Designing a minibinder against a STAS/SEC14 domain-containing protein

The target was a STAS/SEC14 domain-containing protein from Xanthomonadaceae.

Target sequence: MIETLASPPHVAAYRFTGQLTGEDYDACIADLETRLARFPRIAVLSDLSDMQGVSLEAVGKDLRYAASKLGEFGRFARAAIVTDKRWLVAATEFAGHLLPNTEVRTFAQDGRALALAWAAELDPHAPAA

Starting binder: QSESERRLRAYVVEILKTFVRLLFRRRGGVSREEEERLDRKFDAARNAKSDDEMDRAFEDIKQ

Modelled complex:
Amino acid sequence: MIETLASPPHVAAYRFTGQLTGEDYDACIADLETRLARFPRIAVLSDLSDMQGVSLEAVGKDLRYAASKLGEFGRFARAAIVTDKRWLVAATEFAGHLLPNTEVRTFAQDGRALALAWAAELDPHAPAA
Amino acid sequence: QSESERRLRAYVVEILKTFVRLLFRRRGGVSREEEERLDRKFDAARNAKSDDEMDRAFEDIKQ
């Protein structure tokens, strides 16, 4: 399940709970694309603290979307990941190494408000790098 | 470490490995030796049994 969190329009903020389905992913992408249509750069916040699993359908959709966005990752200027799971912090740090134009940070489970504030500091009208 | 969490880690590692391979294809690909070396490094992350092993695996991949 994915819940869209209250946020400024240039911040795409989501809370992931339980098992993620392909339908959950479709809704998330539709919301993300509406924000990309409005701003040259956005921030993304993903609260993964209660995520339990991901369906194979959702994984396939995620990979297809990522492939379609190759060359456009500079439009995702900040990514905030909320989790207390150390292995997920390590995976997030590695992913940040792959994205030279994206500032990636992790925040503790009780720090979602700090994560949102940091994400919102982004100037969405500055040119993508 | 529950079996459910172990499966989630494996899926995340597979996503990251696939993403790295997509980036290599955009750069014009890599040699077979480089691809095999990458596979072995991601196998270490997939098979990690502890947080310390996972941290080490990801540090190795970054090199």

Nothing here was measured; every structure and every effect on binding is a computed prediction.

1. The first candidate was E5R/I15P/L16Q, all in binder helix 1. E5 had hydrogen-bonded to target W87 and touched K85, I15 had rested on target V59 and L63, and L16 on target A91 and F94. The predicted outcome was a much less stable complex, so the starting design remained the baseline. No reliable binding arrangement emerged. Proline disrupts helices and glutamine suits a greasy patch poorly, so either could have been responsible.

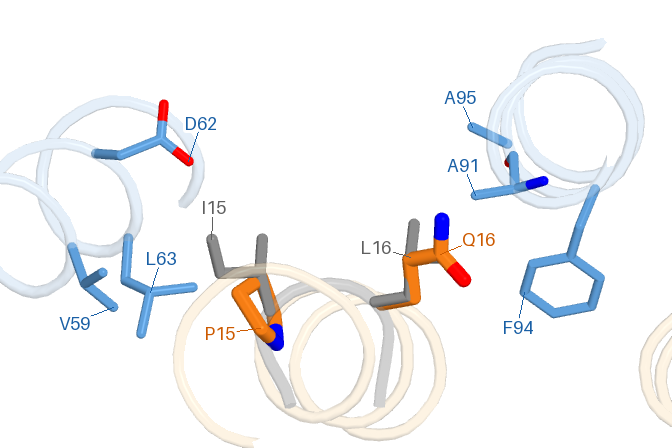
L16Q and I15P laid onto the earlier pose near target V59, L63, A91 and F94, with old side chains gray, new ones orange and target residues blue. Dashes in these pictures mark polar contacts in a single prediction; the description keeps to bonds found in a majority of the models.

2. Next came T18A/R26L/K62L. In helix 1, T18 had touched target L63 and R26 target L70, while K62 in helix 3 had lain against target F94 and H97. Carrying these changes, the binder was predicted to be about as strong as the baseline, which stayed. A18 and L26 made no lasting contact, and L62 kept the lysine's partners. Position 62 apparently did not need a charge.

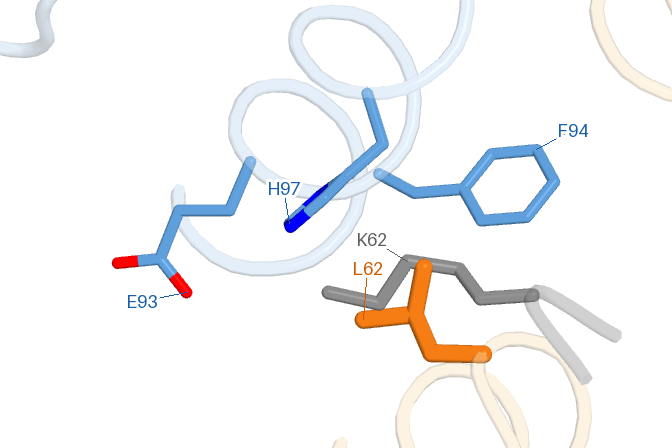
K62L beside target E93, F94 and H97.

3. S4E/V12L/F19W enlarged side chains along helix 1. S4 had grazed target Q52, V12 had sat on target W87, and F19 on target F73, L98 and L99. Under these changes, predicted affinity went down, and they were dropped. The binder could not be placed with confidence. Crowding is a plausible cause, but there were no dependable contacts to show it.

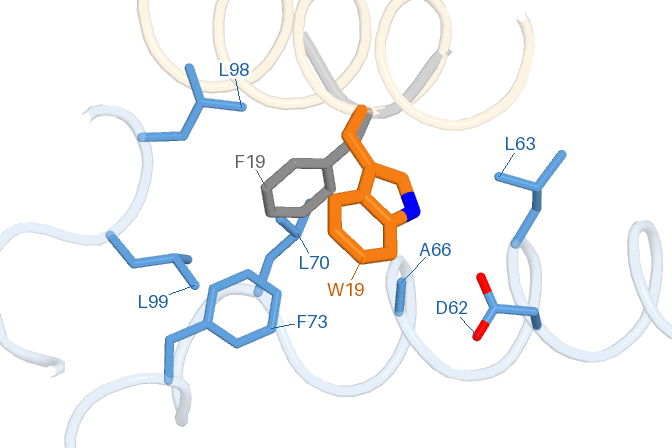
F19W among target L63, F73, L98 and L99.

4. L23D/K62M altered L23 in helix 1, which had touched target L98, and K62, the neighbor of target F94 and H97. Following these changes, the modelled complex was far more stable, and this became the baseline. D23 still met L98, and M62 kept F94 without H97. The whole binder shifted: its S4 and R7 now hydrogen-bonded to the backbone of target V54, and S4 also to target Q19, while E5 and L8 left target W87 and T18 left target L63. Methionine suits an aromatic neighbor, but the gain may have owed more to the new seating than to either side chain's own contacts.

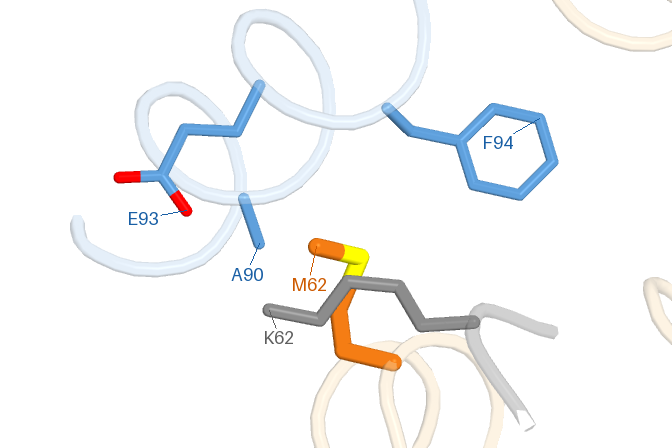
K62M near target A90, E93 and F94, with the old binder laid onto the new pose.

5. R7L/Y11H changed consecutive turns of helix 1. R7 had stretched across target V54, S55, L56 and V59, bonding to the V54 backbone. Y11 had touched target V59, D62 and L63, with a hydrogen bond to D62. The variant probably bound better, according to the prediction, and became the baseline. L7 touched only L56, while H11 preserved the tyrosine's contacts, hydrogen bond included. Elsewhere, binder R26 gained a hydrogen bond to the target L98 backbone, and S4 traded its recent hydrogen bonds for packing on target G53. The compact histidine may have fitted more easily, though the contacts offered no clear explanation.

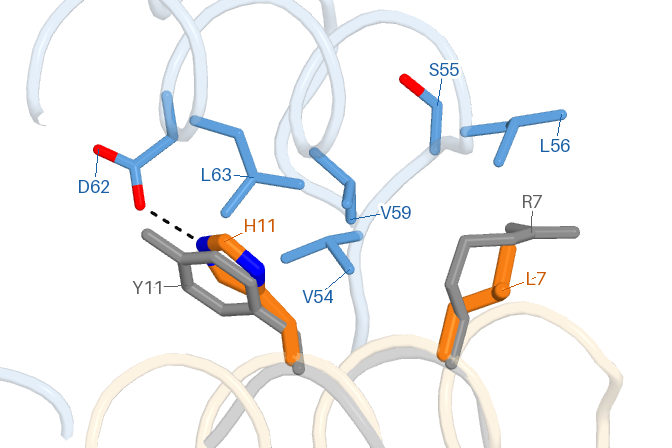
Y11H and R7L beside target V54, L56, V59, D62 and L63.

6. In L7R/L8F, the residues replaced were L7, on target L56, and L8, on target M51, G53 and V54. When these changes were introduced, the predicted complex was about as tight as before, and the baseline stood. R7 recovered its earlier contacts, and F8 reached beyond the leucine's partners to target W87 and L88. A benefit from the ring may have been offset by restoring arginine, or both changes may have mattered little.

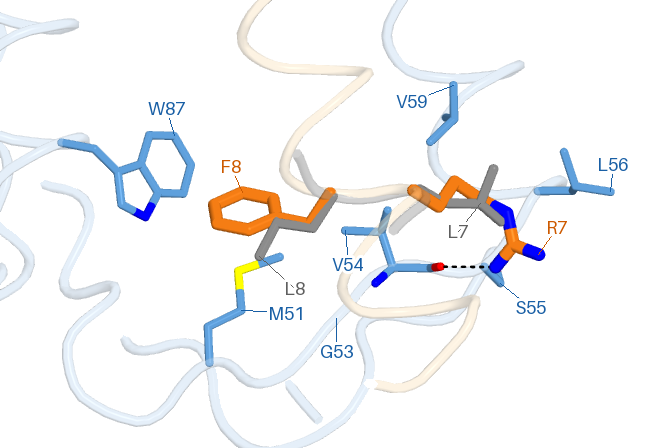
L8F and L7R near target M51, V54, L56 and W87.

7. R26K/F42T involved R26, which had bonded to the target L98 backbone and touched P100, and F42 in helix 2, which had leaned on target F94. The computed outcome was a strongly destabilized complex, and neither change was kept. K26 only brushed P100, T42 had no steady partner, and binder K41 also came away from F94. Losing the aromatic pairing, the arginine's hydrogen bond, or both could account for it.

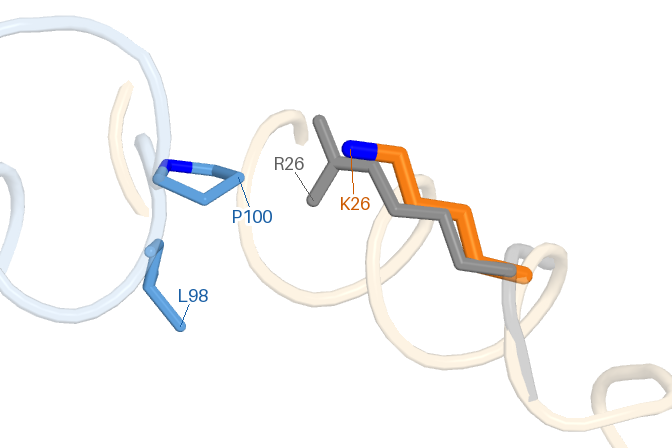
R26K beside target L98 and P100.

8. R9H/D51E changed two neighbors of target W87. R9 in helix 1 had packed against it, and D51 in helix 3 had hydrogen-bonded to it while forming a salt bridge with target K85. With this pair, the binder was predicted to be weaker than the baseline and was set aside. H9 still touched W87. E51 kept the salt bridge but lost W87 entirely, suggesting that the shorter aspartate had the right reach to serve both partners.

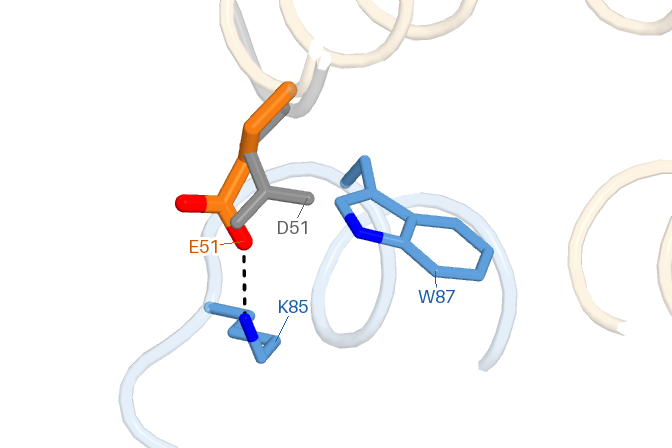
D51E beside target K85 and W87.

9. D23M/F42S/M54W touched every binder helix. D23 had met target L98, F42 target F94, and M54 target W87. Under these changes, predicted affinity fell sharply, so the baseline held. M23 stayed on L98, and W54 stayed on W87 and added a hydrogen bond to its backbone. S42, however, lost F94, and binder S4 lost its backbone hydrogen bond with target V54. A small polar residue at 42 was again a suspect, although the bulky tryptophan might also have disturbed the fit.

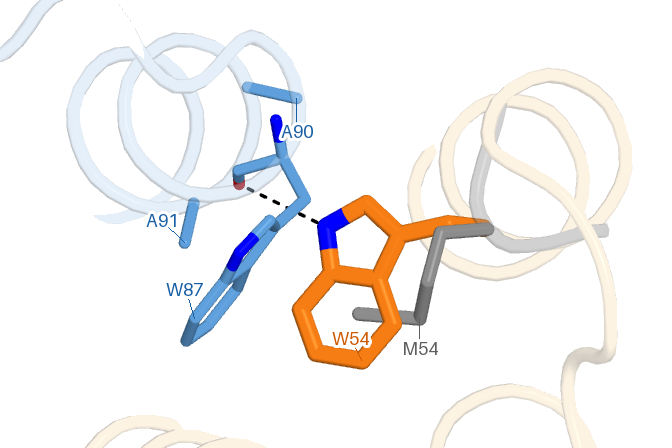
M54W near target W87, A90 and A91, with the old binder laid onto the new pose.

10. L8M/D55M replaced L8, on target M51, G53 and V54, and D55 in helix 3, which had hydrogen-bonded to the target W87 backbone. Following the changes, the modelled complex was much less stable, and they were discarded. M8 lost V54, while M55 lay across target R86, W87 and A90 without the hydrogen bond. The added packing was presumably a poor substitute for a carboxylate that could accept a backbone NH.

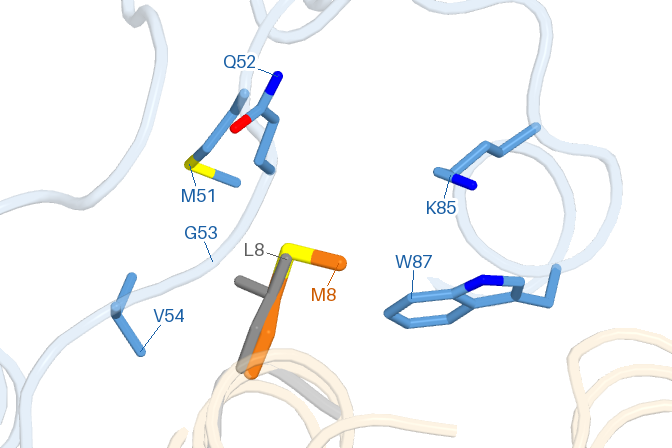
L8M near target M51, G53, V54 and W87.

11. H11W/F58S changed H11, the hydrogen-bond partner of target D62, and F58 in helix 3, which had covered target W87, A90 and A91. This variant was predicted to bind far worse and went no further. W11 kept the D62 bond and reached target L20 and V54, but left L63. S58 retained only W87. Uncovering the two alanines probably cost hydrophobic burial, though the larger ring at 11 could have contributed.

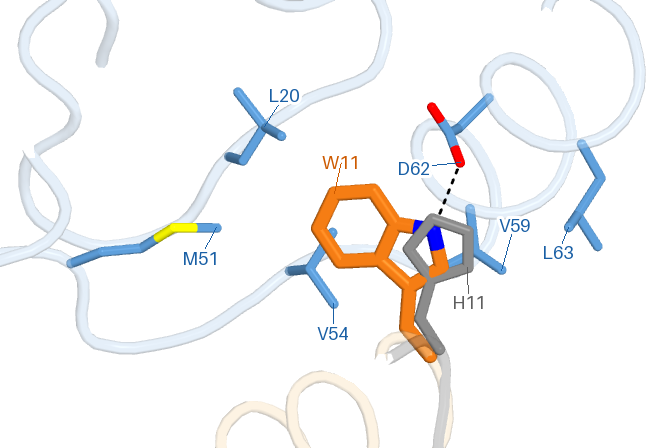
H11W among target L20, V54, V59, D62 and L63.

12. I15L/D55E made conservative swaps at I15, which had scarcely reached target D62, and D55, bonded to the target W87 backbone. Once they were introduced, the computed complex was much weaker, and the baseline was retained. L15 gained target L63, and E55 formed a salt bridge with target R86 but no longer bonded to the W87 backbone. Methionine had lost that same bond, hinting that aspartate's length mattered here as well as its charge.

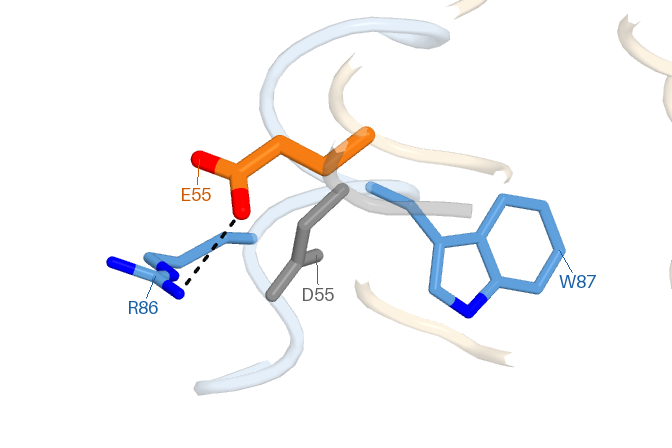
D55E beside target R86 and W87.

13. F19I/R26I replaced F19, now on target A95, L98 and L99, and R26, bonded to the target L98 backbone. The predicted outcome was a less stable complex, so both changes were left behind. I19 touched only L98, and I26 made no persistent contact. Isoleucine's side chain cannot donate a hydrogen bond, and its branching is less favorable in a helix, so either site could have been at fault.

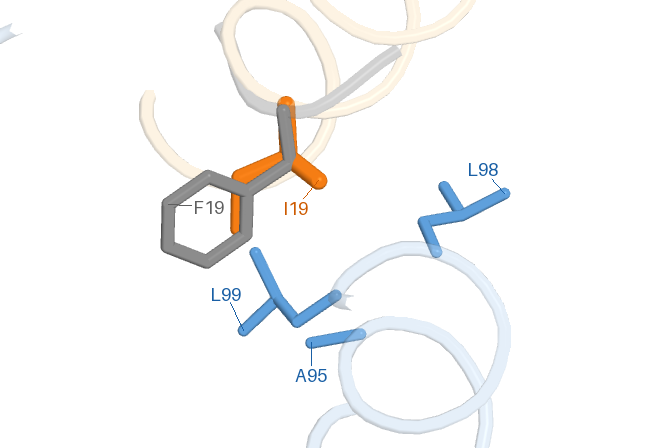
F19I beside target A95, L98 and L99.

14. F42T/E59K changed F42, on target F94, and E59 in helix 3, which had formed a salt bridge with target R86. Carrying them, the binder was expected to be far weaker than the baseline, which stayed in place. T42 lost F94, and K59 merely skimmed target A90. A positive charge near R86 was likely unfavorable. Every candidate lacking F42 had also fared very poorly, though always alongside other changes.

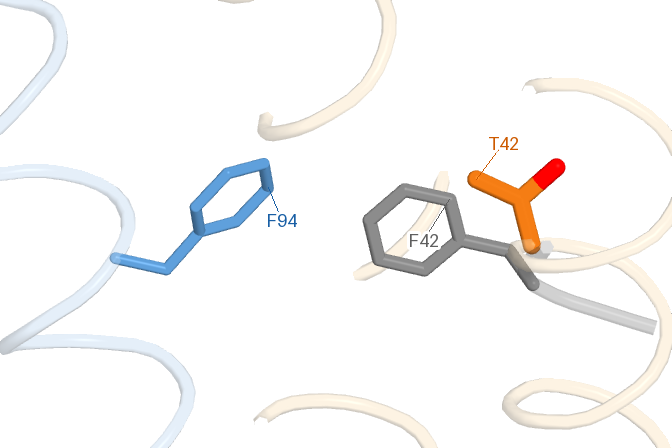
F42T beside target F94.

15. L7V/F19A shortened L7, on target L56, and F19, on target A95, L98 and L99. Under these changes, predicted affinity held roughly steady, and the baseline was unchanged. V7 touched target V54 as well as L56, while A19 hardly reached L98. Unless valine was compensating, the ring at 19 contributed little, which made the loss of R26 a likelier explanation for candidate 13.

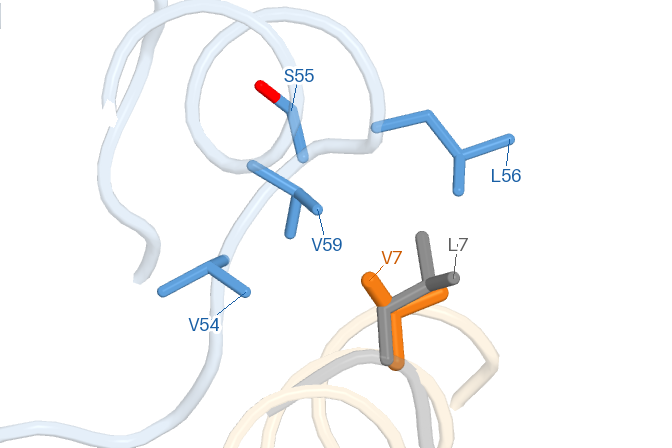
L7V beside target V54, S55, L56 and V59.

16. L16E/F19H altered L16, which had rested on target A91, F94 and A95, and F19, on target A95, L98 and L99. Following these changes, the modelled complex was far less stable, and they were not adopted. E16 lost A95, and H19 kept only L98. Since alanine had been tolerated at 19, the likelier cost was burying polar groups, especially the glutamate's charge, against a nonpolar surface.

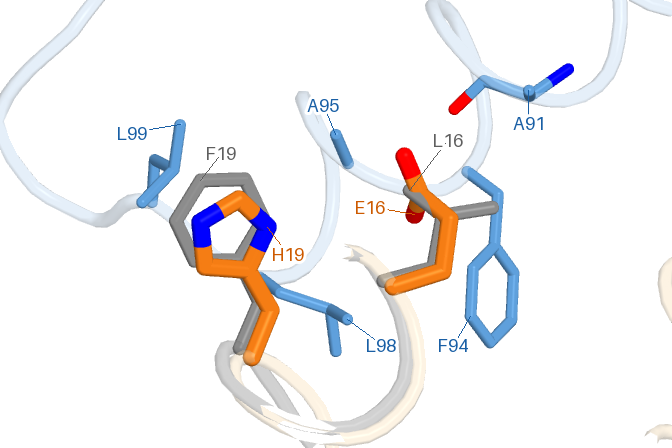
L16E and F19H near target A91, F94, A95, L98 and L99.

17. L8F/F19L/E59D changed L8, on target M51, G53 and V54; F19, on target A95, L98 and L99; and E59, paired with target R86. The variant was predicted to bind better and became the baseline. F8 again added target W87 and L88, L19 kept A95 and L98, and D59 preserved the salt bridge. Fuller packing at 8 was an appealing explanation, but L8F had given no net gain alongside L7R, so the credit could not be assigned to it alone.

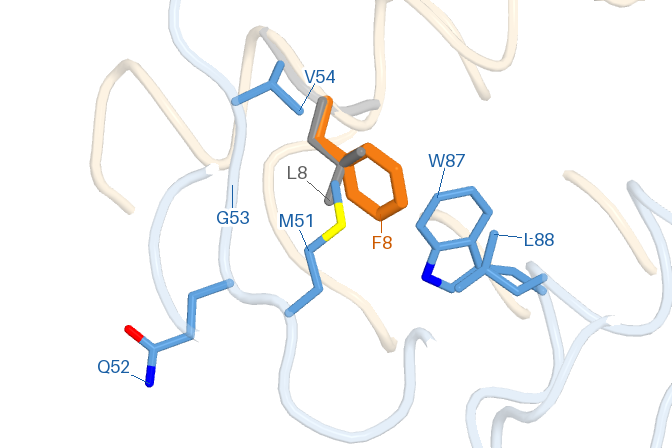
L8F among target M51, G53, V54, W87 and L88.

Candidate 17 was the best design overall, predicted to bind far better than the start. It carried R7L/L8F/Y11H/F19L/L23D/E59D/K62M, and its interface was modelled with confidence.

Final binder: QSESERLFRAHVVEILKTLVRLDFRRRGGVSREEEERLDRKFDAARNAKSDDEMDRAFDDIMQ

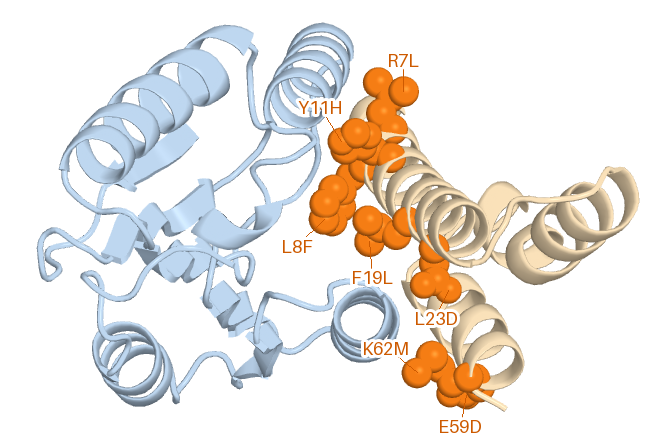
The whole final complex, with the target pale blue, the binder pale orange and side chains that differ from the start as orange spheres.

For this target, the predictions favored nonpolar cover along the helix running from W87 to L98. Binder F8, V12, M54 and F58 gathered around target W87, with F58 also covering A90 and A91. Binder L16, V20, F42, I61 and M62 surrounded target F94. Position 19 accepted a modest aliphatic residue, while D23, which arrived with the favorable shift in pose, lay against target L98.

At the edges, the predictions favored well-placed polar groups: aspartates at binder 51, 55 and 59 facing target K85, R86 and W87, histidine at 11 for target D62, and a backbone hydrogen bond from binder S4 to target V54, with nearby L7 on target L56. Arginine at 26 seemed worth keeping, although it was not among the final steady contacts.

The predictions argued against proline within helix 1, polar residues at 16, small polar residues at 42 or 58, longer side chains at 51 or 55, and a positive charge at 59. Because changes always came in groups, each of these preferences remains an inference.